Side-chain requirements of a minibinder against a peptidyl-prolyl isomerase

The site addressed on peptidyl-prolyl cis-trans isomerase posed a mixed chemical problem. Aromatic and aliphatic side chains lay beside loops rich in glycine and polar groups, so a binder had to cover nonpolar surface while supplying partners for any polar atoms it buried. Variants of an 85-residue minibinder were each compared with the incumbent, the best design up to that point. All structures were modelled, and outcomes reflected computed assessments of the interface rather than measured affinities.

Target sequence: MANPTALLETSLGNIKVELFADKMPLTAGNFVKLAKSGFYDGLHFHRVIDGFMLQFGCPHSKDPNSGRAGTGDGPDGTIKDEHPADAKLSNEPGTLSMANTGAPNSGSCQFFINTVNNSYLDWFTPGPSKHPVFGKVIEGMDVVKKIEKVRTRDDRPIEPVRMNKITVTE

Starting binder sequence: EREKMLRDLQAFLRKVAAEKPDIEELTLIDLIRAGAFFHFFDRHGFTLERSDFSDEEWGAFLRVSEKMRQYERARGGRVPFPPLR

Here is the predicted structure of the unmutated complex.
Amino acid sequence: MANPTALLETSLGNIKVELFADKMPLTAGNFVKLAKSGFYDGLHFHRVIDGFMLQFGCPHSKDPNSGRAGTGDGPDGTIKDEHPADAKLSNEPGTLSMANTGAPNSGSCQFFINTVNNSYLDWFTPGPSKHPVFGKVIEGMDVVKKIEKVRTRDDRPIEPVRMNKITVTE
Amino acid sequence: EREKMLRDLQAFLRKVAAEKPDIEELTLIDLIRAGAFFHFFDRHGFTLERSDFSDEEWGAFLRVSEKMRQYERARGGRVPFPPLR
């Protein structure tokens, strides 16, 4: 069975991603569940850092100017860190990876899209960062790069970048 | 936990010392990596001591710390950190 795809319709254009349900069923499945429920619809990219990554998925970002954007969890709380020894997926450009607080098993609904090679974030390399990759951009990397270059204040887009809708195809 | 992460930090600093002897060679990624280590120690309440580092490692520590301060001044006070929610 082929992996799910998702169409991310943003205010700056569309991004299509593959979700690695075959290798990352817990993490990719969590994304699919949230996306299908409409949880991500109308949220905003709340942390964009040129030369690093785009971060999304906080429910408080429904208000793009909320001071609480970045602090929120999903309705089902956190999920366990999925670190399969047989699927060491590196934080390469265009990959989707789980955000967390730095504590074990603290991922929830927030994720980021890597815009450069961020392999030091891999759960299987030395260091404090353990961010599991669960998907990749398959179309619309030009849109990802466009979002990466928006003007920001405190890493937040000055003109909000909205996720209008996420549509999953299984 | 502290000792394993200190060894990882020491290894990172040795690589910086070997490859980036000039503060101007430090990149945004170097600062993000350093920030992740510092966040780990801060979150756990672990103190880093001068005696934790060789002279080479300490020199790199100081260069990274100064570059982070420079970056903060240029951006109005913030260095990018690892993705957190």

In the starting model, the binder's first two helices lay against target Pro126 to Pro128, and helix 2 also covered target Phe52 and Tyr120. The binder's C-terminal loop placed Pro83 among target Phe52, Met53, Phe112 and Leu121. All substitutions below were made in the binder.

Ala36Phe, in helix 2, was predicted to impair binding severely. The alanine had only grazed target Pro128 and Ser129, and the variant could not be placed reliably, perhaps because a phenyl ring needed more room than was available.

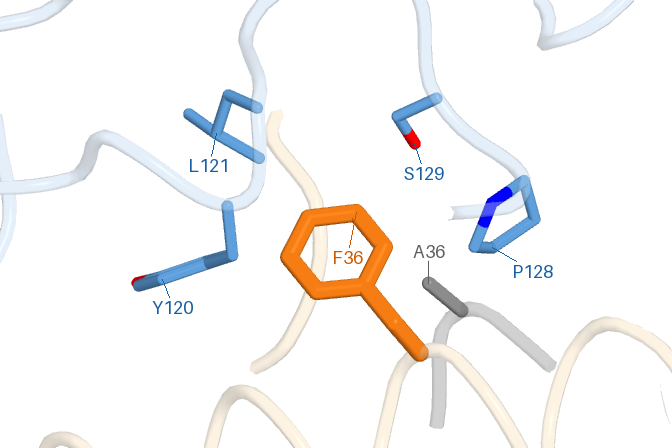
Ala36Phe near target Tyr120, Leu121, Pro128 and Ser129, with the old side chain gray, the new one orange and target residues blue. The close-ups each come from a single predicted structure, whose polar contacts are dashed; the description keeps to bonds found in a majority of the models.

Arg75His, in helix 3, was predicted to be harmless but was not retained. The salt bridge to target Asp155 disappeared without a replacement, suggesting that it contributed little.

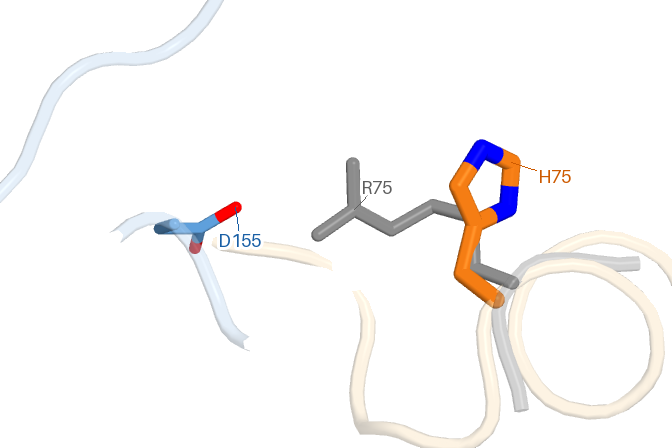
Arg75His near target Asp155.

With Phe40Met + Pro80Phe, predicted affinity decreased sharply. Binder Phe40 in helix 2 had rested on target Pro128, and Pro80 in the terminal loop on target Ile49. No dependable binding mode emerged; losing either the aromatic face or proline's backbone restraint may have been responsible.

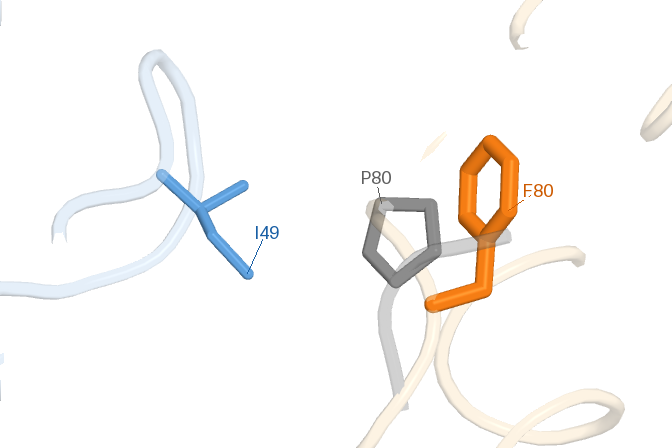
Pro80Phe beside target Ile49.

Met5His, in helix 1, was predicted to be very harmful. Methionine had lain across target Gly127 and Pro128, a fit that the more rigid, polar imidazole might not reproduce, although the variant's own contacts were uncertain.

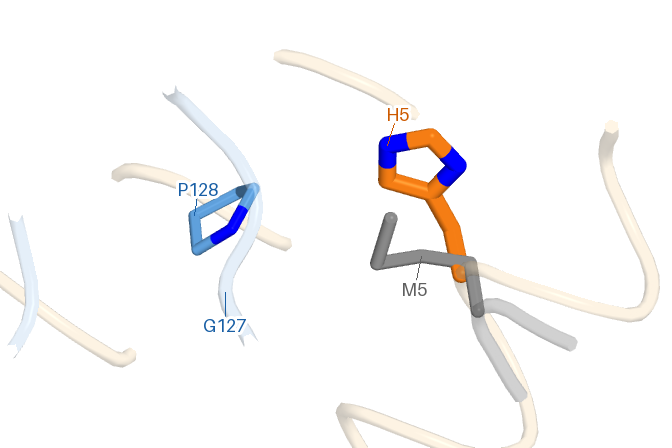
Met5His beside target Gly127 and Pro128.

Leu28Gln + Ile29Tyr + Leu84Ser was predicted to impair binding greatly. In binder helix 2, Leu28 had skirted target Asp50 and Gly51 while Ile29 met target Tyr120. Binder Leu84 had touched target Thr101 and hydrogen-bonded through its backbone to target Gln55. The loss of aliphatic surface was a possible cause, but there was no reliable model to show it.

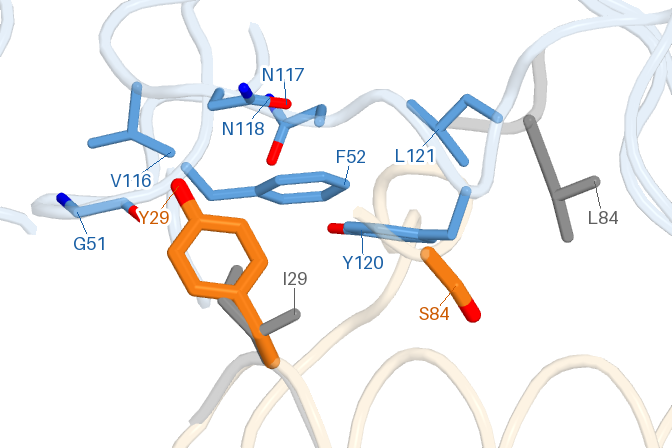
Leu84Ser and Ile29Tyr laid onto the earlier design's pose, with target residues including Phe52, Asn118 and Tyr120.

Ile32Phe + Ala36Ile + Arg85Ile brought a large decrease in predicted affinity. Binder Ile32 had spanned target Phe52 and Tyr120, while terminal Arg85 had paired with target Asp73 and hydrogen-bonded to the target Ser106 backbone. The new arrangement was unresolved, leaving both the lost charge and crowding at binder position 36 as plausible causes.

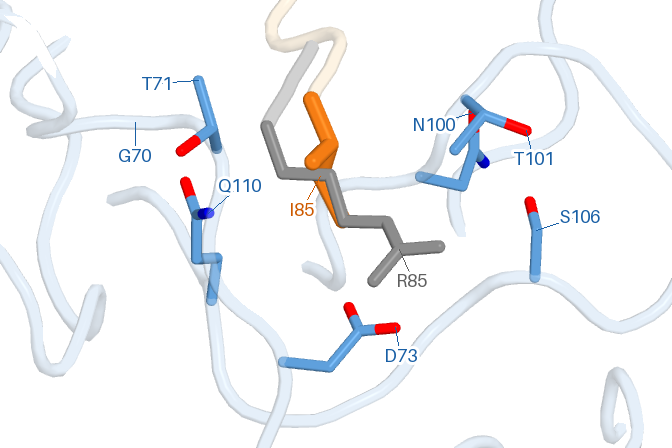
Arg85Ile near target Asp73, Asn100, Thr101 and Ser106.

Phe37Trp + Arg75Tyr was predicted to be strongly harmful, so the starting design remained the incumbent. Binder Phe37 had covered target Gly127 and Pro128, and the variant found no convincing placement. Since the bridge to target Asp155 had seemed dispensable, the bulkier indole was the likelier cause, though it was not tested alone.

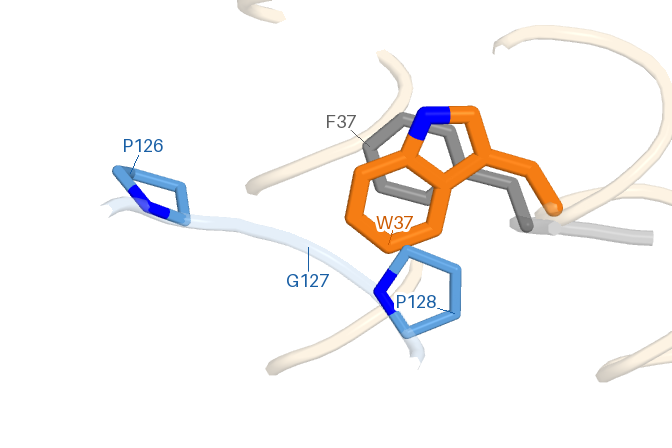
Phe37Trp beside target Pro126, Gly127 and Pro128.

Arg33Gln, in helix 2, was predicted to improve binding, and this design became the incumbent. Both side chains lay against target Tyr120, while binder Arg85 gained contact with target Asn100. A shorter, neutral side chain may have suited the site better, but the local contacts did not explain the gain.

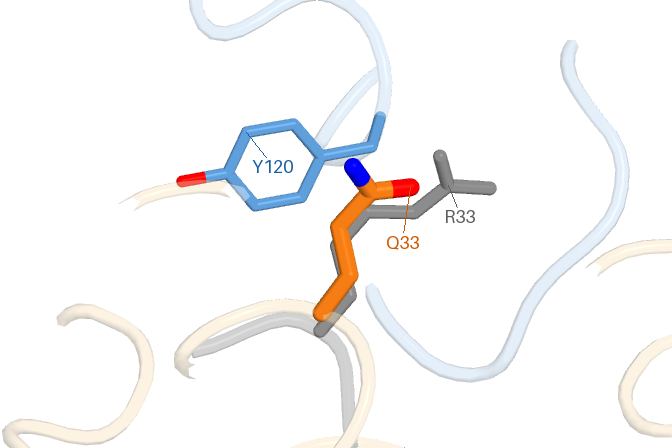
Arg33Gln beside target Tyr120.

Predicted affinity decreased steeply with Ile32Phe + Phe37Leu. The original residues had engaged target Phe52 and Tyr120, and target Gly127 and Pro128, respectively. No trustworthy complex was obtained, possibly because leucine could not offer the target proline a flat ring.

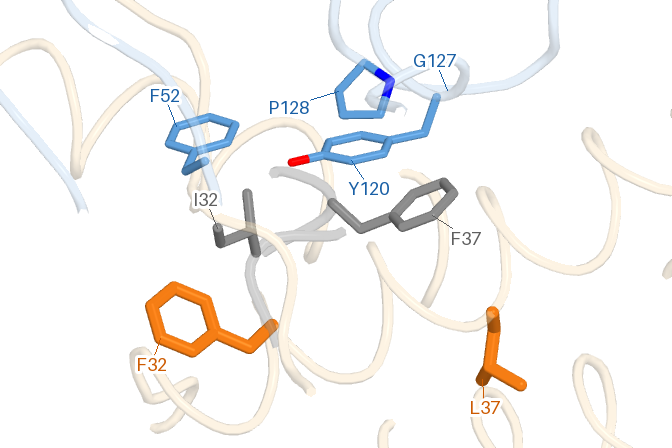
Ile32Phe and Phe37Leu with target Phe52, Tyr120, Gly127 and Pro128.

Arg85Lys left predicted affinity essentially unchanged and was not adopted. Lysine lost contact with target Gln110 but preserved the salt bridge to target Asp73 and the hydrogen bonds to target Asn100 and Ser106. Either long cation apparently served.

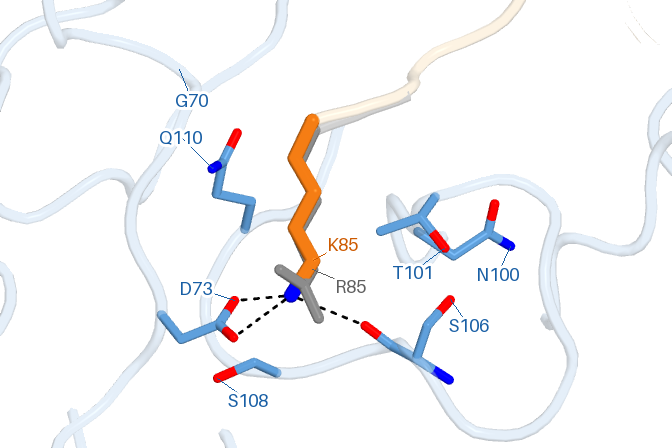
Arg85Lys near target Asp73, Asn100, Ser106 and Gln110.

Ile29Gln + Phe81Leu + Arg85Lys was predicted to be helpful, and all three substitutions were carried forward. Binder Gln29 stayed against target Tyr120 and added a hydrogen bond to the target Gly51 backbone, which isoleucine's side chain could not make. Binder Leu81 kept the backbone bond to target Arg47, Lys85 kept its salt bridge, and binder Pro80 reached target Phe52. The new amide was a plausible but unisolated source of the gain.

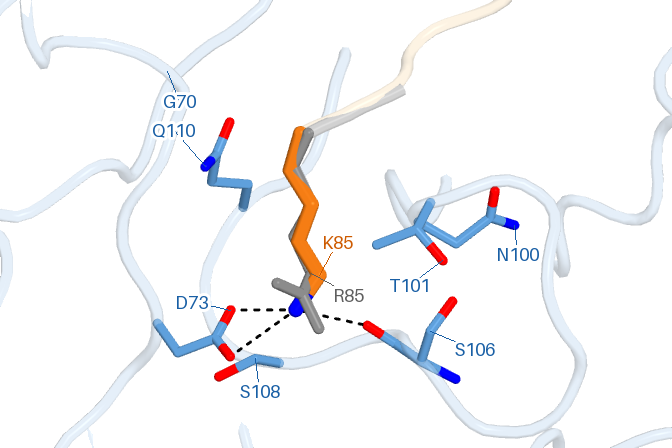
Arg85Lys with target Asp73, Thr101, Ser106 and Ser108.

With Leu84Tyr + Lys85Arg, predicted affinity increased, giving a new incumbent. Binder Tyr84 retained the backbone bond to target Gln55 and extended its packing from target Thr101 to Gly102 and His131. The restored arginine regained target Gln110. The earlier equivalence of lysine and arginine pointed toward the broad tyrosine ring, although the pair was not separated.

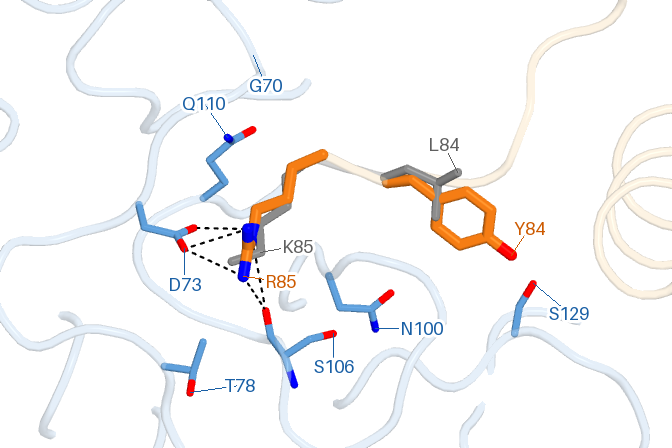
Lys85Arg and Leu84Tyr with target residues including Asp73, Asn100 and Gln110.

Gln29Ile + Leu81Tyr was predicted to impair binding substantially. Isoleucine touched target Val116 and Tyr120 but gave up hydrogen bonds to target Gly51 and Asn118. Tyrosine added packing against target Arg47, while binder Arg43 lost its bond to the target Thr101 backbone. The extra packing apparently did not repay the lost polar interactions.

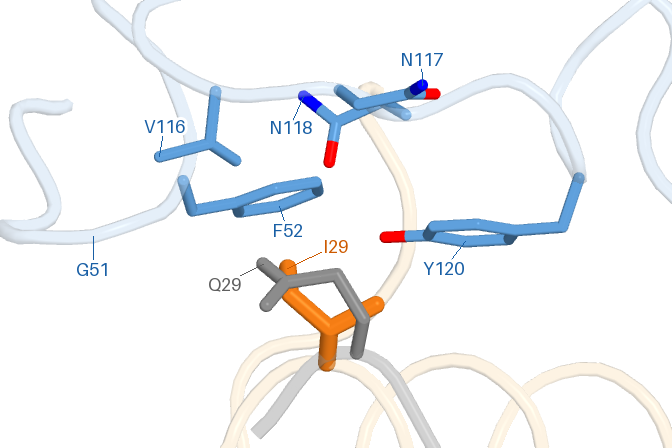
Gln29Ile near target Gly51, Val116, Asn118 and Tyr120.

A large decrease in predicted affinity followed Leu28His + Ile32Val + Gln33Lys. Histidine reached target Phe52, and valine and lysine kept their predecessors' partners, but binder Gln29 traded its bond to the target Gly51 backbone for one to target Asn117. That shift, the smaller valine or the return of positive charge at binder position 33 could each have contributed.

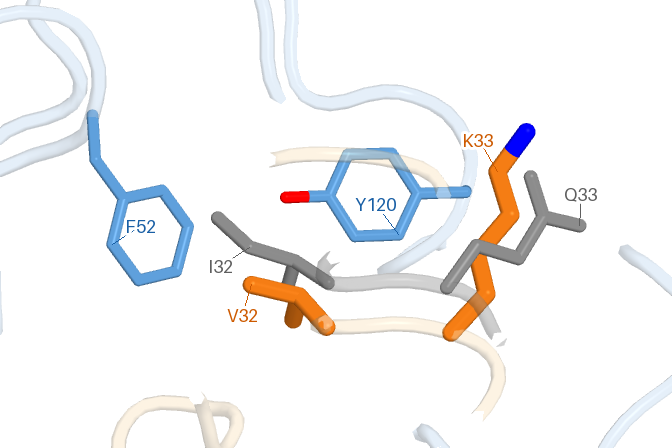
Ile32Val and Gln33Lys beside target Phe52 and Tyr120.

Phe37Met + Phe40Ala was predicted to be harmful. Both new side chains still met target Pro128, but binder position 37 lost target Gly127, and binder Met5 lost both of these partners. Although binder Arg43 gained a bond to the target Gly102 backbone, removing the two rings seemed to loosen the nonpolar cluster around the target proline.

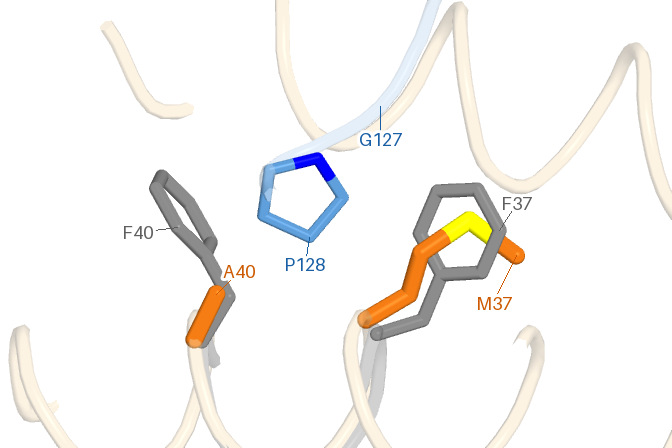
Phe37Met and Phe40Ala beside target Gly127 and Pro128.

Arg75Lys made no appreciable difference to predicted affinity, and the incumbent stood. Despite its charge, lysine did not sustain the bridge to target Asp155, which again appeared optional.

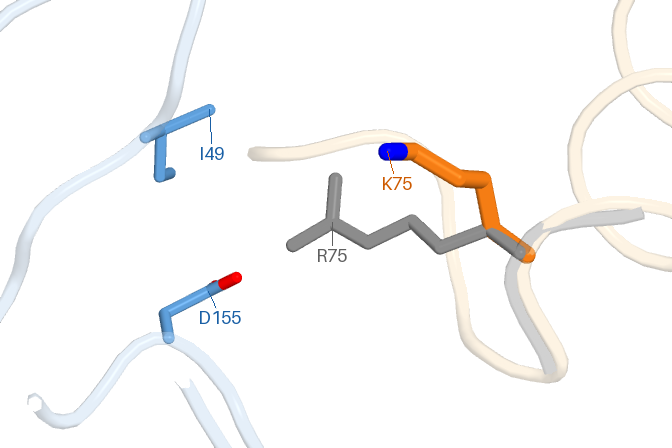
Arg75Lys near target Ile49 and Asp155.

His44Arg + Trp58Tyr + Arg75His was predicted to be harmless and was not carried forward. Binder position 44, in helix 2, gained only a glancing contact with target Gly102, and position 58, in helix 3, made no lasting target contact before or after. Histidine again forfeited the bridge to target Asp155.

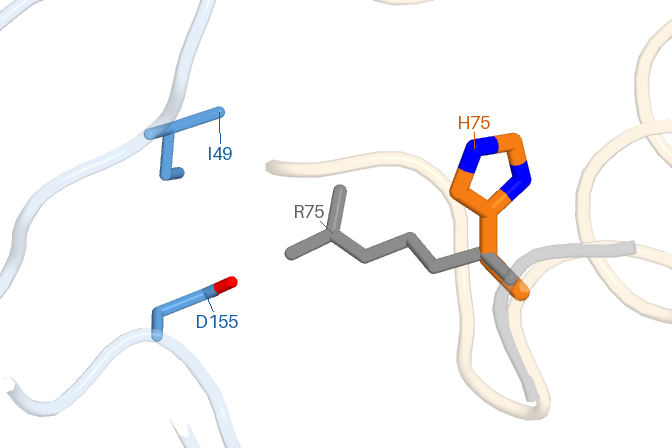
Arg75His near target Ile49 and Asp155.

Ile32Phe alone left predicted affinity about the same, and isoleucine was kept. The ring met the same target residues, Phe52 and Tyr120. This tolerance suggested that the accompanying substitutions had caused the earlier losses involving Ile32Phe, although the backgrounds differed.

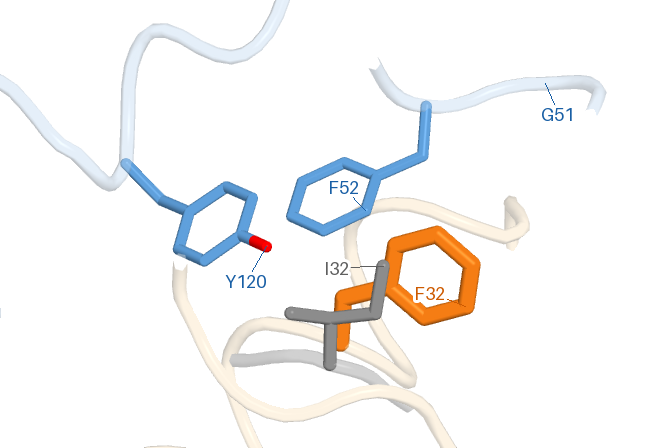
Ile32Phe beside target Gly51, Phe52 and Tyr120.

The best design overall carried Ile29Gln + Arg33Gln + Phe81Leu + Leu84Tyr. Its interface was modelled with confidence, and it was predicted to bind far better than the starting design.

Final binder sequence: EREKMLRDLQAFLRKVAAEKPDIEELTLQDLIQAGAFFHFFDRHGFTLERSDFSDEEWGAFLRVSEKMRQYERARGGRVPLPPYR

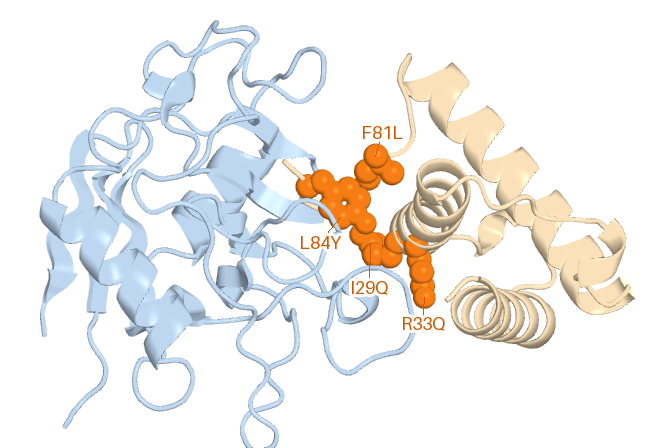
The whole final complex, with the target pale blue, the binder pale orange and side chains differing from the start as orange spheres.

Taken together, the predictions favored a binder that engaged three regions of the target. Around target Gly127 and Pro128, they favored nonpolar Met5, aromatic Phe37 and Phe40, and small Ala36 on the binder. Near target Phe52 and Tyr120, they favored a hydrogen-bonding glutamine at binder position 29, isoleucine or phenylalanine at 32, and neutral glutamine at 33. In the binder's terminal loop, the preferred arrangement had Pro80 against target Ile49, Leu81 and Pro82 bonding through their backbones to target Arg47, and the never-varied Pro83 in the hydrophobic pocket. It ended with tyrosine at 84 and arginine or lysine at 85, facing target Asp73. The salt bridge from binder position 75 appeared expendable. The predictions disfavored histidine at binder position 5 and bulk at 36 and, on evidence from combined substitutions only, replacing the phenylalanines at 37 and 40, the amide at 29 or the cation at 85.